The binder covered a patch of its target made of a short helix bearing two aromatic side chains, the loop after it, and a neighboring stretch of strand and turn. That target was the ISAon1 family transposase N-terminal region protein from Tenacibaculum finnmarkense, possibly just one domain of it.

Target sequence: MNTALAKYFLPEGILDYFDIISDKIENDQVHFYLEERNMLPKEYESEIAESKGFLPEITVEDFPLRGKCVLLHIKRRRWTLLSS

The starting design, a helical minibinder of 94 residues: LSDKELRRMAKEVLAFVGKLIELVKKGDIEGARKLVDDFLKMVEKKSLEESIGYLEFIDFMSALSGHENPELRKLFEELYKKMREIVKKKKAQQ

Predicted structure:
Amino acid sequence: MNTALAKYFLPEGILDYFDIISDKIENDQVHFYLEERNMLPKEYESEIAESKGFLPEITVEDFPLRGKCVLLHIKRRRWTLLSS
Amino acid sequence: LSDKELRRMAKEVLAFVGKLIELVKKGDIEGARKLVDDFLKMVEKKSLEESIGYLEFIDFMSALSGHENPELRKLFEELYKKMREIVKKKKAQQ
């Protein structure tokens, strides 16, 4: 997969926080499978935390009026805060 | 080309490919060929740099699609070949 071009089909900045795991075309739609990077979100950067796997996958549609949808299948991380 | 222009180009290619797949699935091969011809006419009007960008996005989308549909694969092969000819012609004009 050519990730240098894939980013232009994704919301701006998303690859700062997520990795593309796979992509495919199915049912006339482009599917990207994304996983959150093992890196604390900015709002928690002063915290000590551990990743505890992934929350259930969510699917987000990009809604161009006249084009085919891009479906983003997103796995966000579950964090356990250790600093408190 | 700026990231903003590349994102616009990517959206245009995505819309084109989506329509192409839909027409091929419906068996409307004449409509699909017209869509390809219209896309090529649009690319002919673009700068060399823009034409190279469209070619790269078409190559990317072709790699993602068409594996199970020989008509779609054939259309992508024809499109890619003709786009390479357009780019080659524009390079010769510089």

Each step made substitutions in the incumbent, the best binder so far, and was judged against it. All structures and binding outcomes here were predicted by computation, not measured.

## Step 1: Positions 56, 60 and 64

In the binder's third helix, glutamate 56 went to aspartate, phenylalanine 60 to aspartate and leucine 64 to phenylalanine. Glu56 had grazed target Leu5, Phe60 had covered target Asn2, Leu5, Ala6 and Phe9, and Leu64 had rested on target Asp23 and Ile25.

The predicted effect was neutral for binding, so the incumbent stayed. The variant could not be placed reliably on the target, leaving no contacts to interpret.

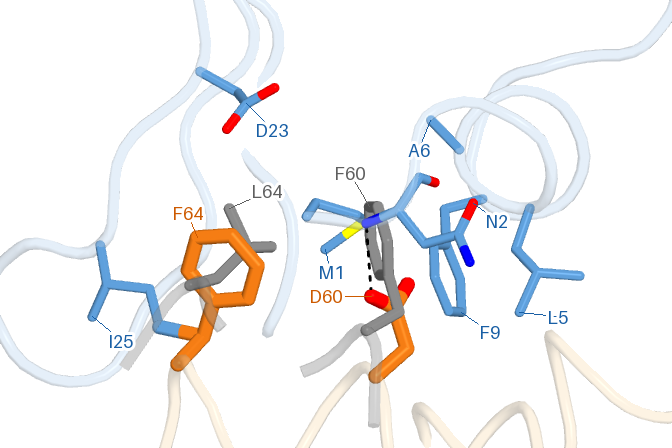
Phenylalanine 60 to aspartate and leucine 64 to phenylalanine, with old side chains gray, new ones orange, and target residues including Phe9, Asp23 and Ile25 blue. The close-ups each come from a single predicted structure, whose polar contacts are dashed; the description keeps to bonds found in a majority of the models.

## Step 2: Positions 6 and 60

Leucine 6, lying against target Tyr8 from the first helix, went to methionine, and phenylalanine 60, over the target's helix, to tyrosine.

This variant was predicted to bind better and became the incumbent. Met6 kept the Tyr8 contact, while Tyr60 added a hydrogen bond to target Asp23. A hydroxyl suits a carboxylate, making that bond a plausible reason, though neither substitution was tested alone.

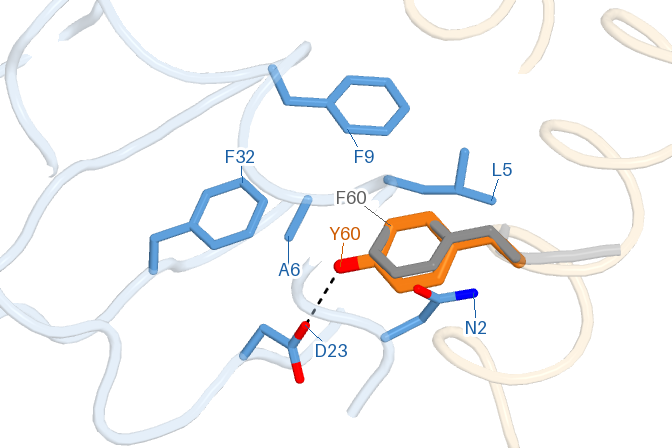
Phenylalanine 60 to tyrosine, with target Asn2, Ala6, Phe9 and Asp23.

## Step 3: Positions 14, 21 and 64

Leucine 14 went to isoleucine, isoleucine 21 to lysine and leucine 64 to lysine. Leu14 had touched target Phe9 and Leu65, Ile21 target Ile25 and Asp28, and Leu64 target Asp23 and Ile25.

Bearing these substitutions, the binder was expected to bind less strongly, and they were dropped. No dependable arrangement emerged. Two new charges beside the target's nonpolar Ile25 may have contributed.

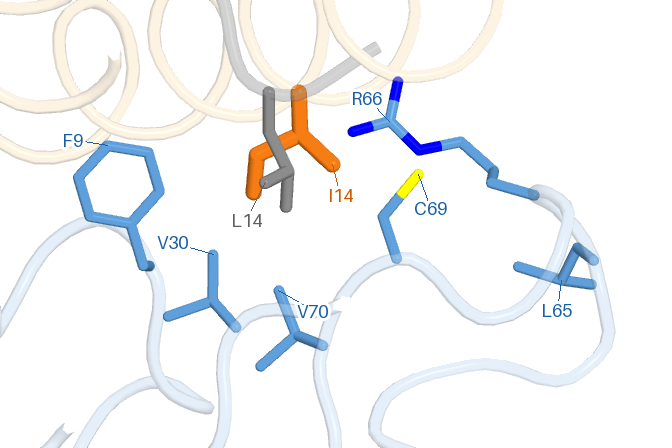
Leucine 14 to isoleucine, with target Phe9, Val30 and Leu65.

## Step 4: Positions 10 and 61

Alanine 10, tucked against target Tyr8 and Phe9, went to arginine, and methionine 61, also against Phe9, to leucine.

With both introduced, the computed verdict was severe impairment, and the incumbent held. The binder's placement became uncertain, perhaps because a long, charged arginine could not fit where a methyl group had met two rings.

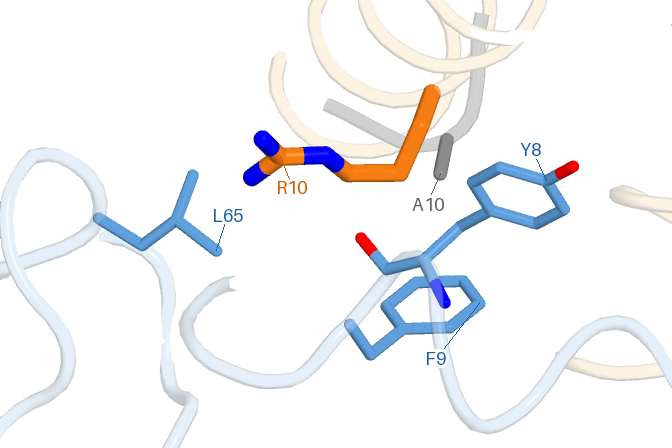
Alanine 10 to arginine, with target Tyr8, Phe9 and Leu65.

## Step 5: Position 18

Glycine 18, in the first helix and without lasting target contact, went to leucine.

The predicted effect was favorable for binding, and leucine was kept. Leu18 reached target Asp28, and binder Leu14 gained target Val30. Leucine probably filled empty space, and may also have steadied the helix, which glycine tends to loosen.

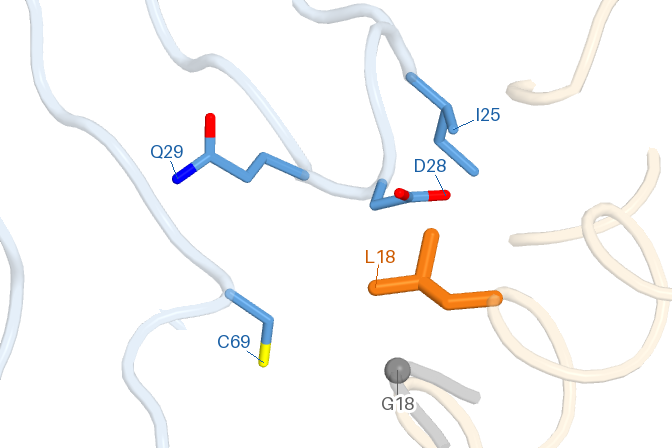
Glycine 18 to leucine, with target Asp28, Gln29 and Cys69.

## Step 6: Positions 11 and 65

Lysine 11 went to arginine and serine 65 to alanine. They had only brushed target Pro64 and Ile25, respectively.

The variant bound better in the prediction and took over as incumbent. Arg11 settled against target Leu65, while binder Ala65 still only skimmed Ile25. Arginine's broad, flat tip may have added useful contact, although alanine's preference for helices could also have helped.

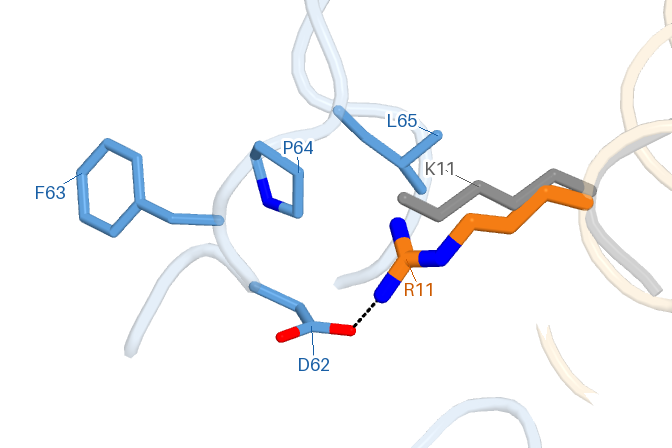
Lysine 11 to arginine, with target Asp62, Pro64 and Leu65.

## Step 7: Positions 11 and 60

Arginine 11, against target Leu65, went back to lysine, and tyrosine 60, hydrogen-bonded to target Asp23, back to phenylalanine.

With these substitutions, the binder was predicted to bind less strongly, so neither was kept. Lys11 found no consistent partner, and Phe60 held the target's helix but lost Asp23. Either loss could have mattered.

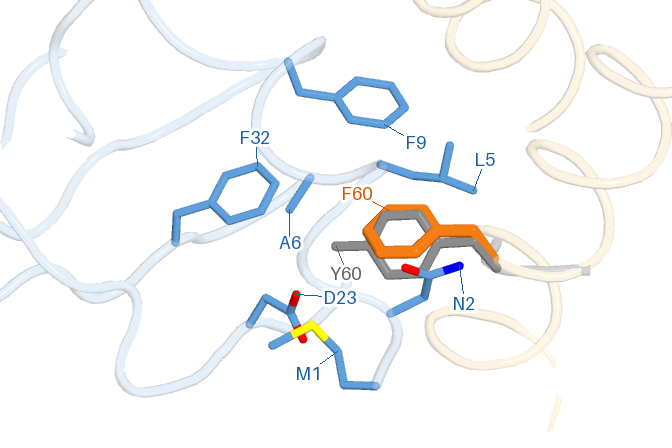
Tyrosine 60 to phenylalanine, with target Leu5, Phe9 and Asp23.

## Step 8: Position 61

Methionine 61, facing target Phe9 from the third helix, went to leucine.

The computed verdict was essentially no change, and the incumbent stayed. Leu61 still met Phe9, though binder Tyr60 lost some packing against target Asp23. Either nonpolar side chain apparently served, which pointed to Arg10 as the likelier trouble in step 4.

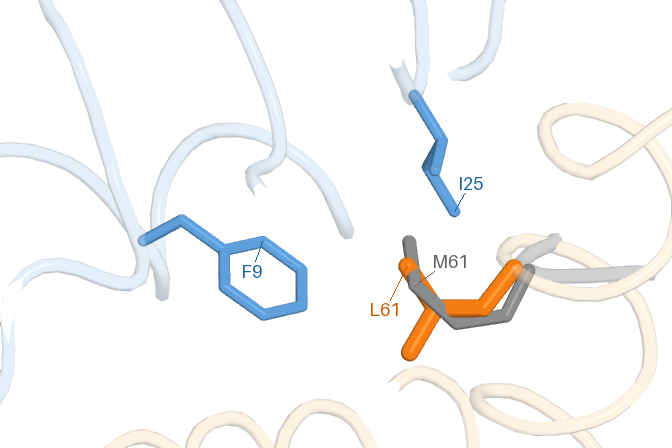
Methionine 61 to leucine, with target Phe9 and Ile25.

## Step 9: Positions 3 and 51

Aspartate 3, by then just grazing target Tyr8, went to glutamate, and serine 51, with no regular target partner, to alanine.

The modelled effect was neutral, and neither was carried forward. Ala51 stayed unengaged. Glu3 leaned on Tyr8 but sat near target Glu12, so repulsion between the acids may have offset the extra contact.

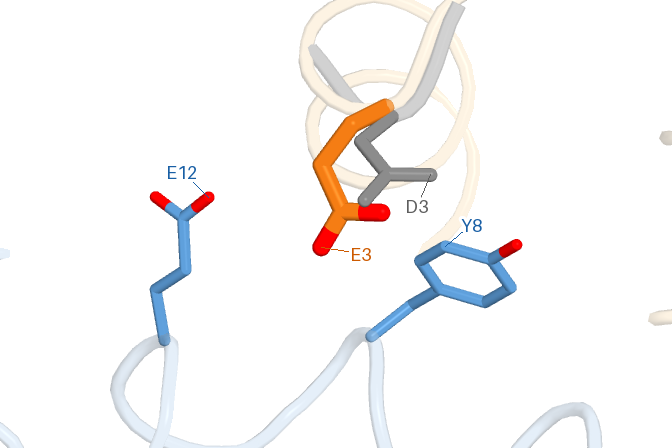
Aspartate 3 to glutamate, with target Tyr8 and Glu12.

## Step 10: Positions 22, 61 and 79

Glutamate 22 went to lysine, methionine 61 to leucine and, in the fourth helix, leucine 79 to alanine. Only Met61 had consistently touched the target, at Phe9.

This variant was expected to bind better, and all three were kept. Leu61 stayed on Phe9, Lys22 brushed target Asp28, and Ala79 had no lasting contact. Since Leu61 alone had been neutral, the others probably contributed, perhaps through a friendlier charge near Asp28.

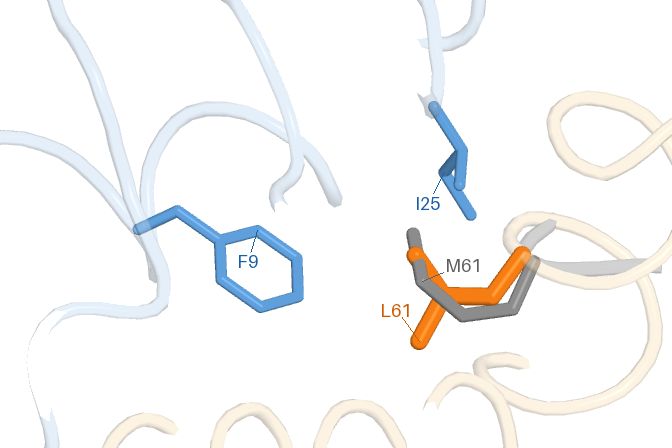
Methionine 61 to leucine, beside target Phe9 and Ile25.

## Step 11: Positions 17 and 61

Valine 17, lightly touching target Ile25, went to leucine, and leucine 61, on target Phe9, to lysine.

Carrying both, the binder was predicted to bind far less strongly, and the incumbent held. Leu17 pressed against Ile25 and Lys61 still met Phe9, but binder Leu14 lost target Cys69. Burying a charge was a likely cost, though crowding by Leu17 could not be excluded.

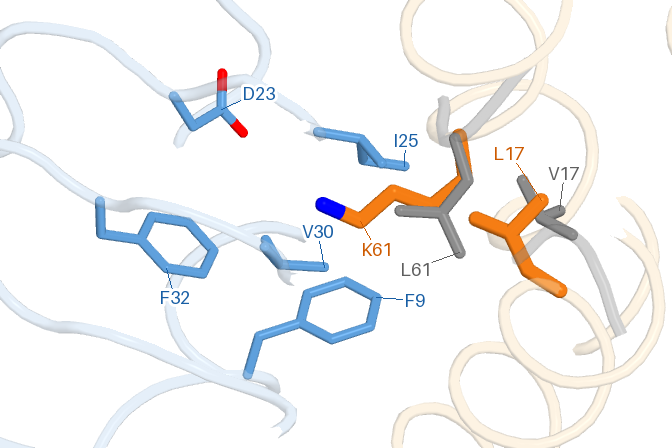
Leucine 61 to lysine and valine 17 to leucine, with target Phe9, Ile25 and Val30.

## Step 12: Positions 69 and 77

Asparagine 69, in a binder loop, went to glycine, and glutamate 77, in the fourth helix, to lysine. Neither had held any lasting target contact.

With the pair introduced, the computed verdict was improvement, giving a new incumbent. Neither new residue engaged the target, so the contacts did not explain the gain.

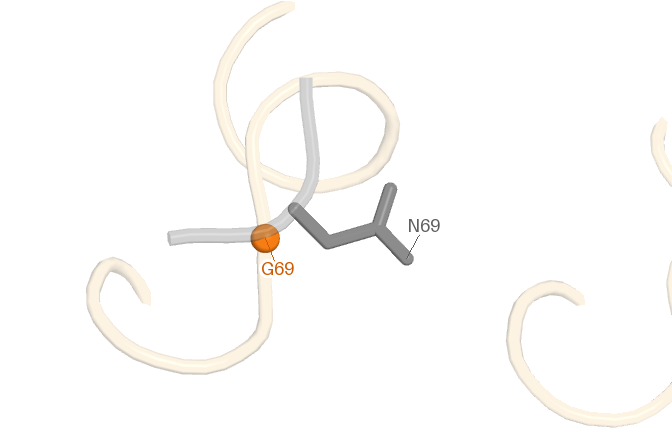
Asparagine 69 to glycine, with no target residue near enough to draw.

## Step 13: Position 7

Arginine 7 went to isoleucine. From the first helix, it had hydrogen-bonded to the backbone of target Lys7 and Leu10 and lain against target Tyr8 and Glu12.

The predicted effect was unfavorable, and arginine stayed. Ile7 retained only Tyr8, while binder Ala10 lost that ring and Arg11 lost target Val70. Isoleucine's side chain cannot form hydrogen bonds, which probably accounted for the decline.

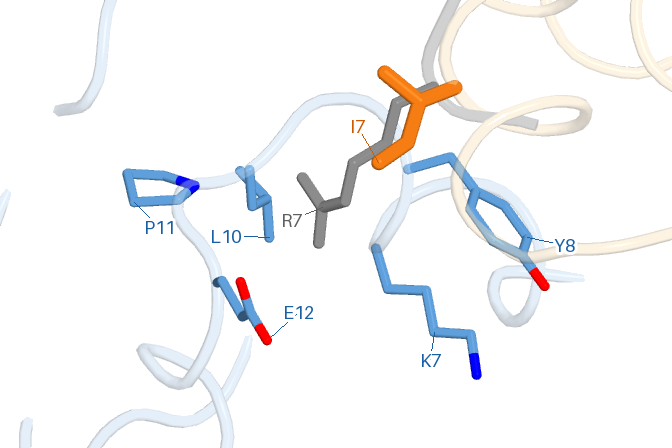
Arginine 7 to isoleucine, with target Lys7, Tyr8, Leu10 and Glu12.

## Step 14: Positions 11 and 61

Arginine 11, by now salt-bridged to target Asp62 and touching target Val70, went to lysine. Leucine 61, on target Phe9, went to histidine.

The variant was predicted to bind far worse and was discarded. It yielded no trustworthy bound structure. Both substitutions were suspects, since Lys11 had featured in step 7 and a polar residue at 61 in step 11.

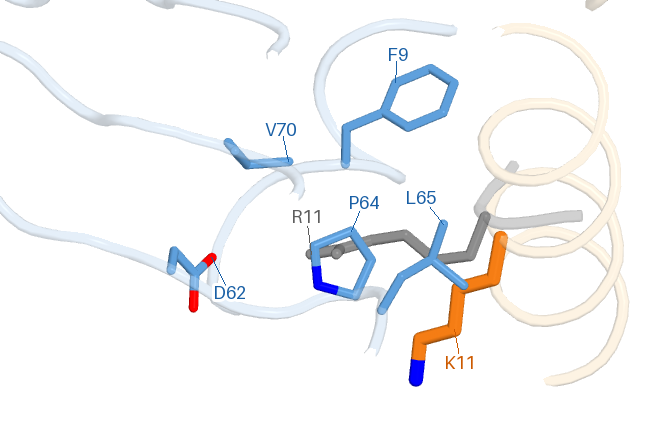
Arginine 11 to lysine, with target Asp62, Leu65 and Val70.

## Step 15: Position 14

Leucine 14, nestled among target Phe9, Val30 and Cys69, went to phenylalanine.

Bearing this substitution, the binder was expected to bind much less strongly, so leucine stayed. Phe14 traded Cys69 for target Val70. Binder Arg11 lost Val70 and Leu18 lost target Gln29, although Lys25 gained a salt bridge to target Asp28. The rigid ring probably displaced its neighbors.

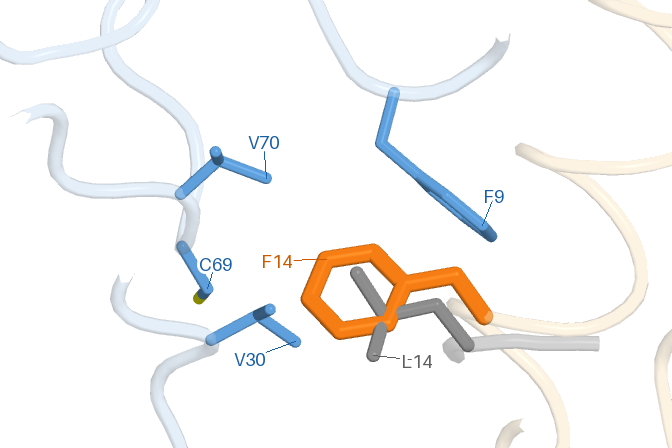
Leucine 14 to phenylalanine, with target Phe9, Val30, Cys69 and Val70.

## Step 16: Positions 3, 10 and 14

Aspartate 3, near target Glu12, went to glutamate; alanine 10, on target Tyr8 and Phe9, to threonine; and leucine 14, on target Phe9, Val30 and Cys69, to methionine.

The modelled verdict was a large impairment, and none was kept. New contacts appeared, including Thr10's hydrogen bond to the Tyr8 backbone and Met14's touch on target Val70, but Glu3 pressed against the like-charged Glu12. Binder Arg11 lost target Asp62 and Val70, suggesting that added bulk had disrupted more valuable interactions.

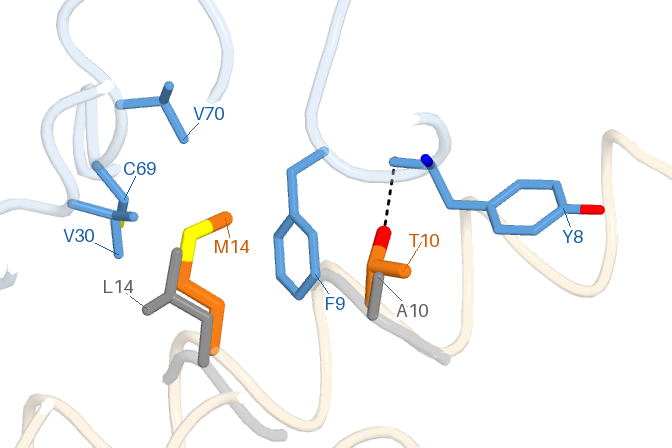
Leucine 14 to methionine and alanine 10 to threonine, with target Tyr8, Phe9 and Val70.

## Step 17: Position 64

Leucine 64, resting on Asp23 and Ile25 in the target's strand, went to phenylalanine.

The predicted effect was strongly unfavorable, and the incumbent held. Phe64 kept both contacts and binder Ile21 gained Ile25, but Tyr60 lost its hydrogen bond to Asp23 and Arg11 lost target Val70. The larger ring seemed to have nudged the interface out of alignment.

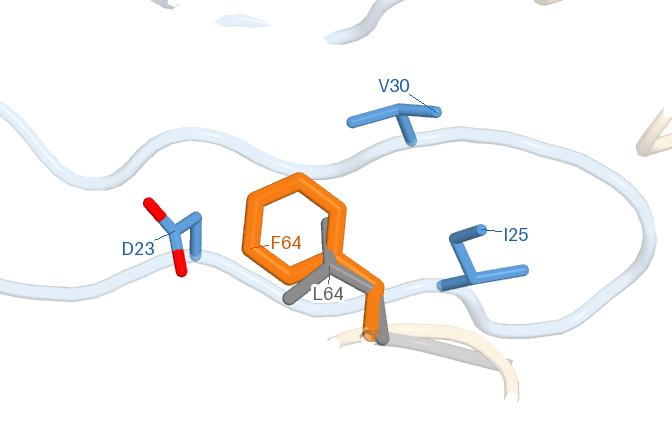
Leucine 64 to phenylalanine, with target Asp23, Ile25 and Val30.

## What this target wants

The best design was the incumbent from step 12, combining the substitutions of steps 2, 5, 6, 10 and 12. It was predicted to bind far better than the start, with a confidently modelled interface.

Its sequence: LSDKEMRRMAREVLAFVLKLIKLVKKGDIEGARKLVDDFLKMVEKKSLEESIGYLEFIDYLSALAGHEGPELRKLFKEAYKKMREIVKKKKAQQ

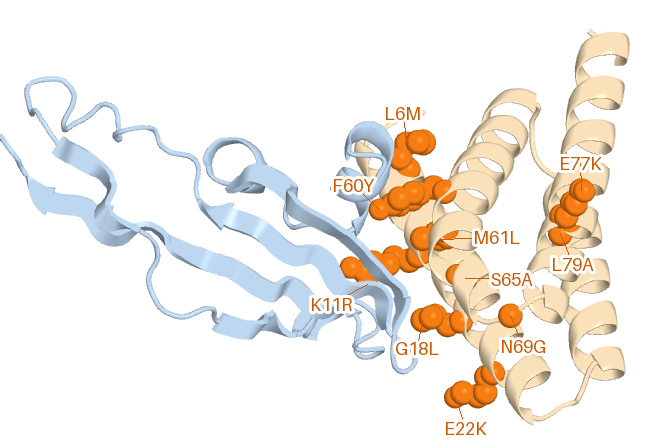
The whole final complex, with the target pale blue, the binder pale orange, and side chains that differ from the start as orange spheres.

The predictions favored a snug, nonpolar surround for target Tyr8 and Phe9, built from binder Met6, Ala10, Leu14, Phe57, Tyr60 and Leu61. Small alanine suited position 10, and leucine or methionine suited 61. Leucines at 18 and 64 extended the cover over the target's turn and strand.

Around that core, they favored three polar anchors: Arg7 for the target's backbone, Arg11 for target Asp62 and Tyr60 for target Asp23, though only Arg7 was tested alone. They argued against phenylalanine at 14 or 64 and, less directly, against larger residues at 10 and polar ones at 61.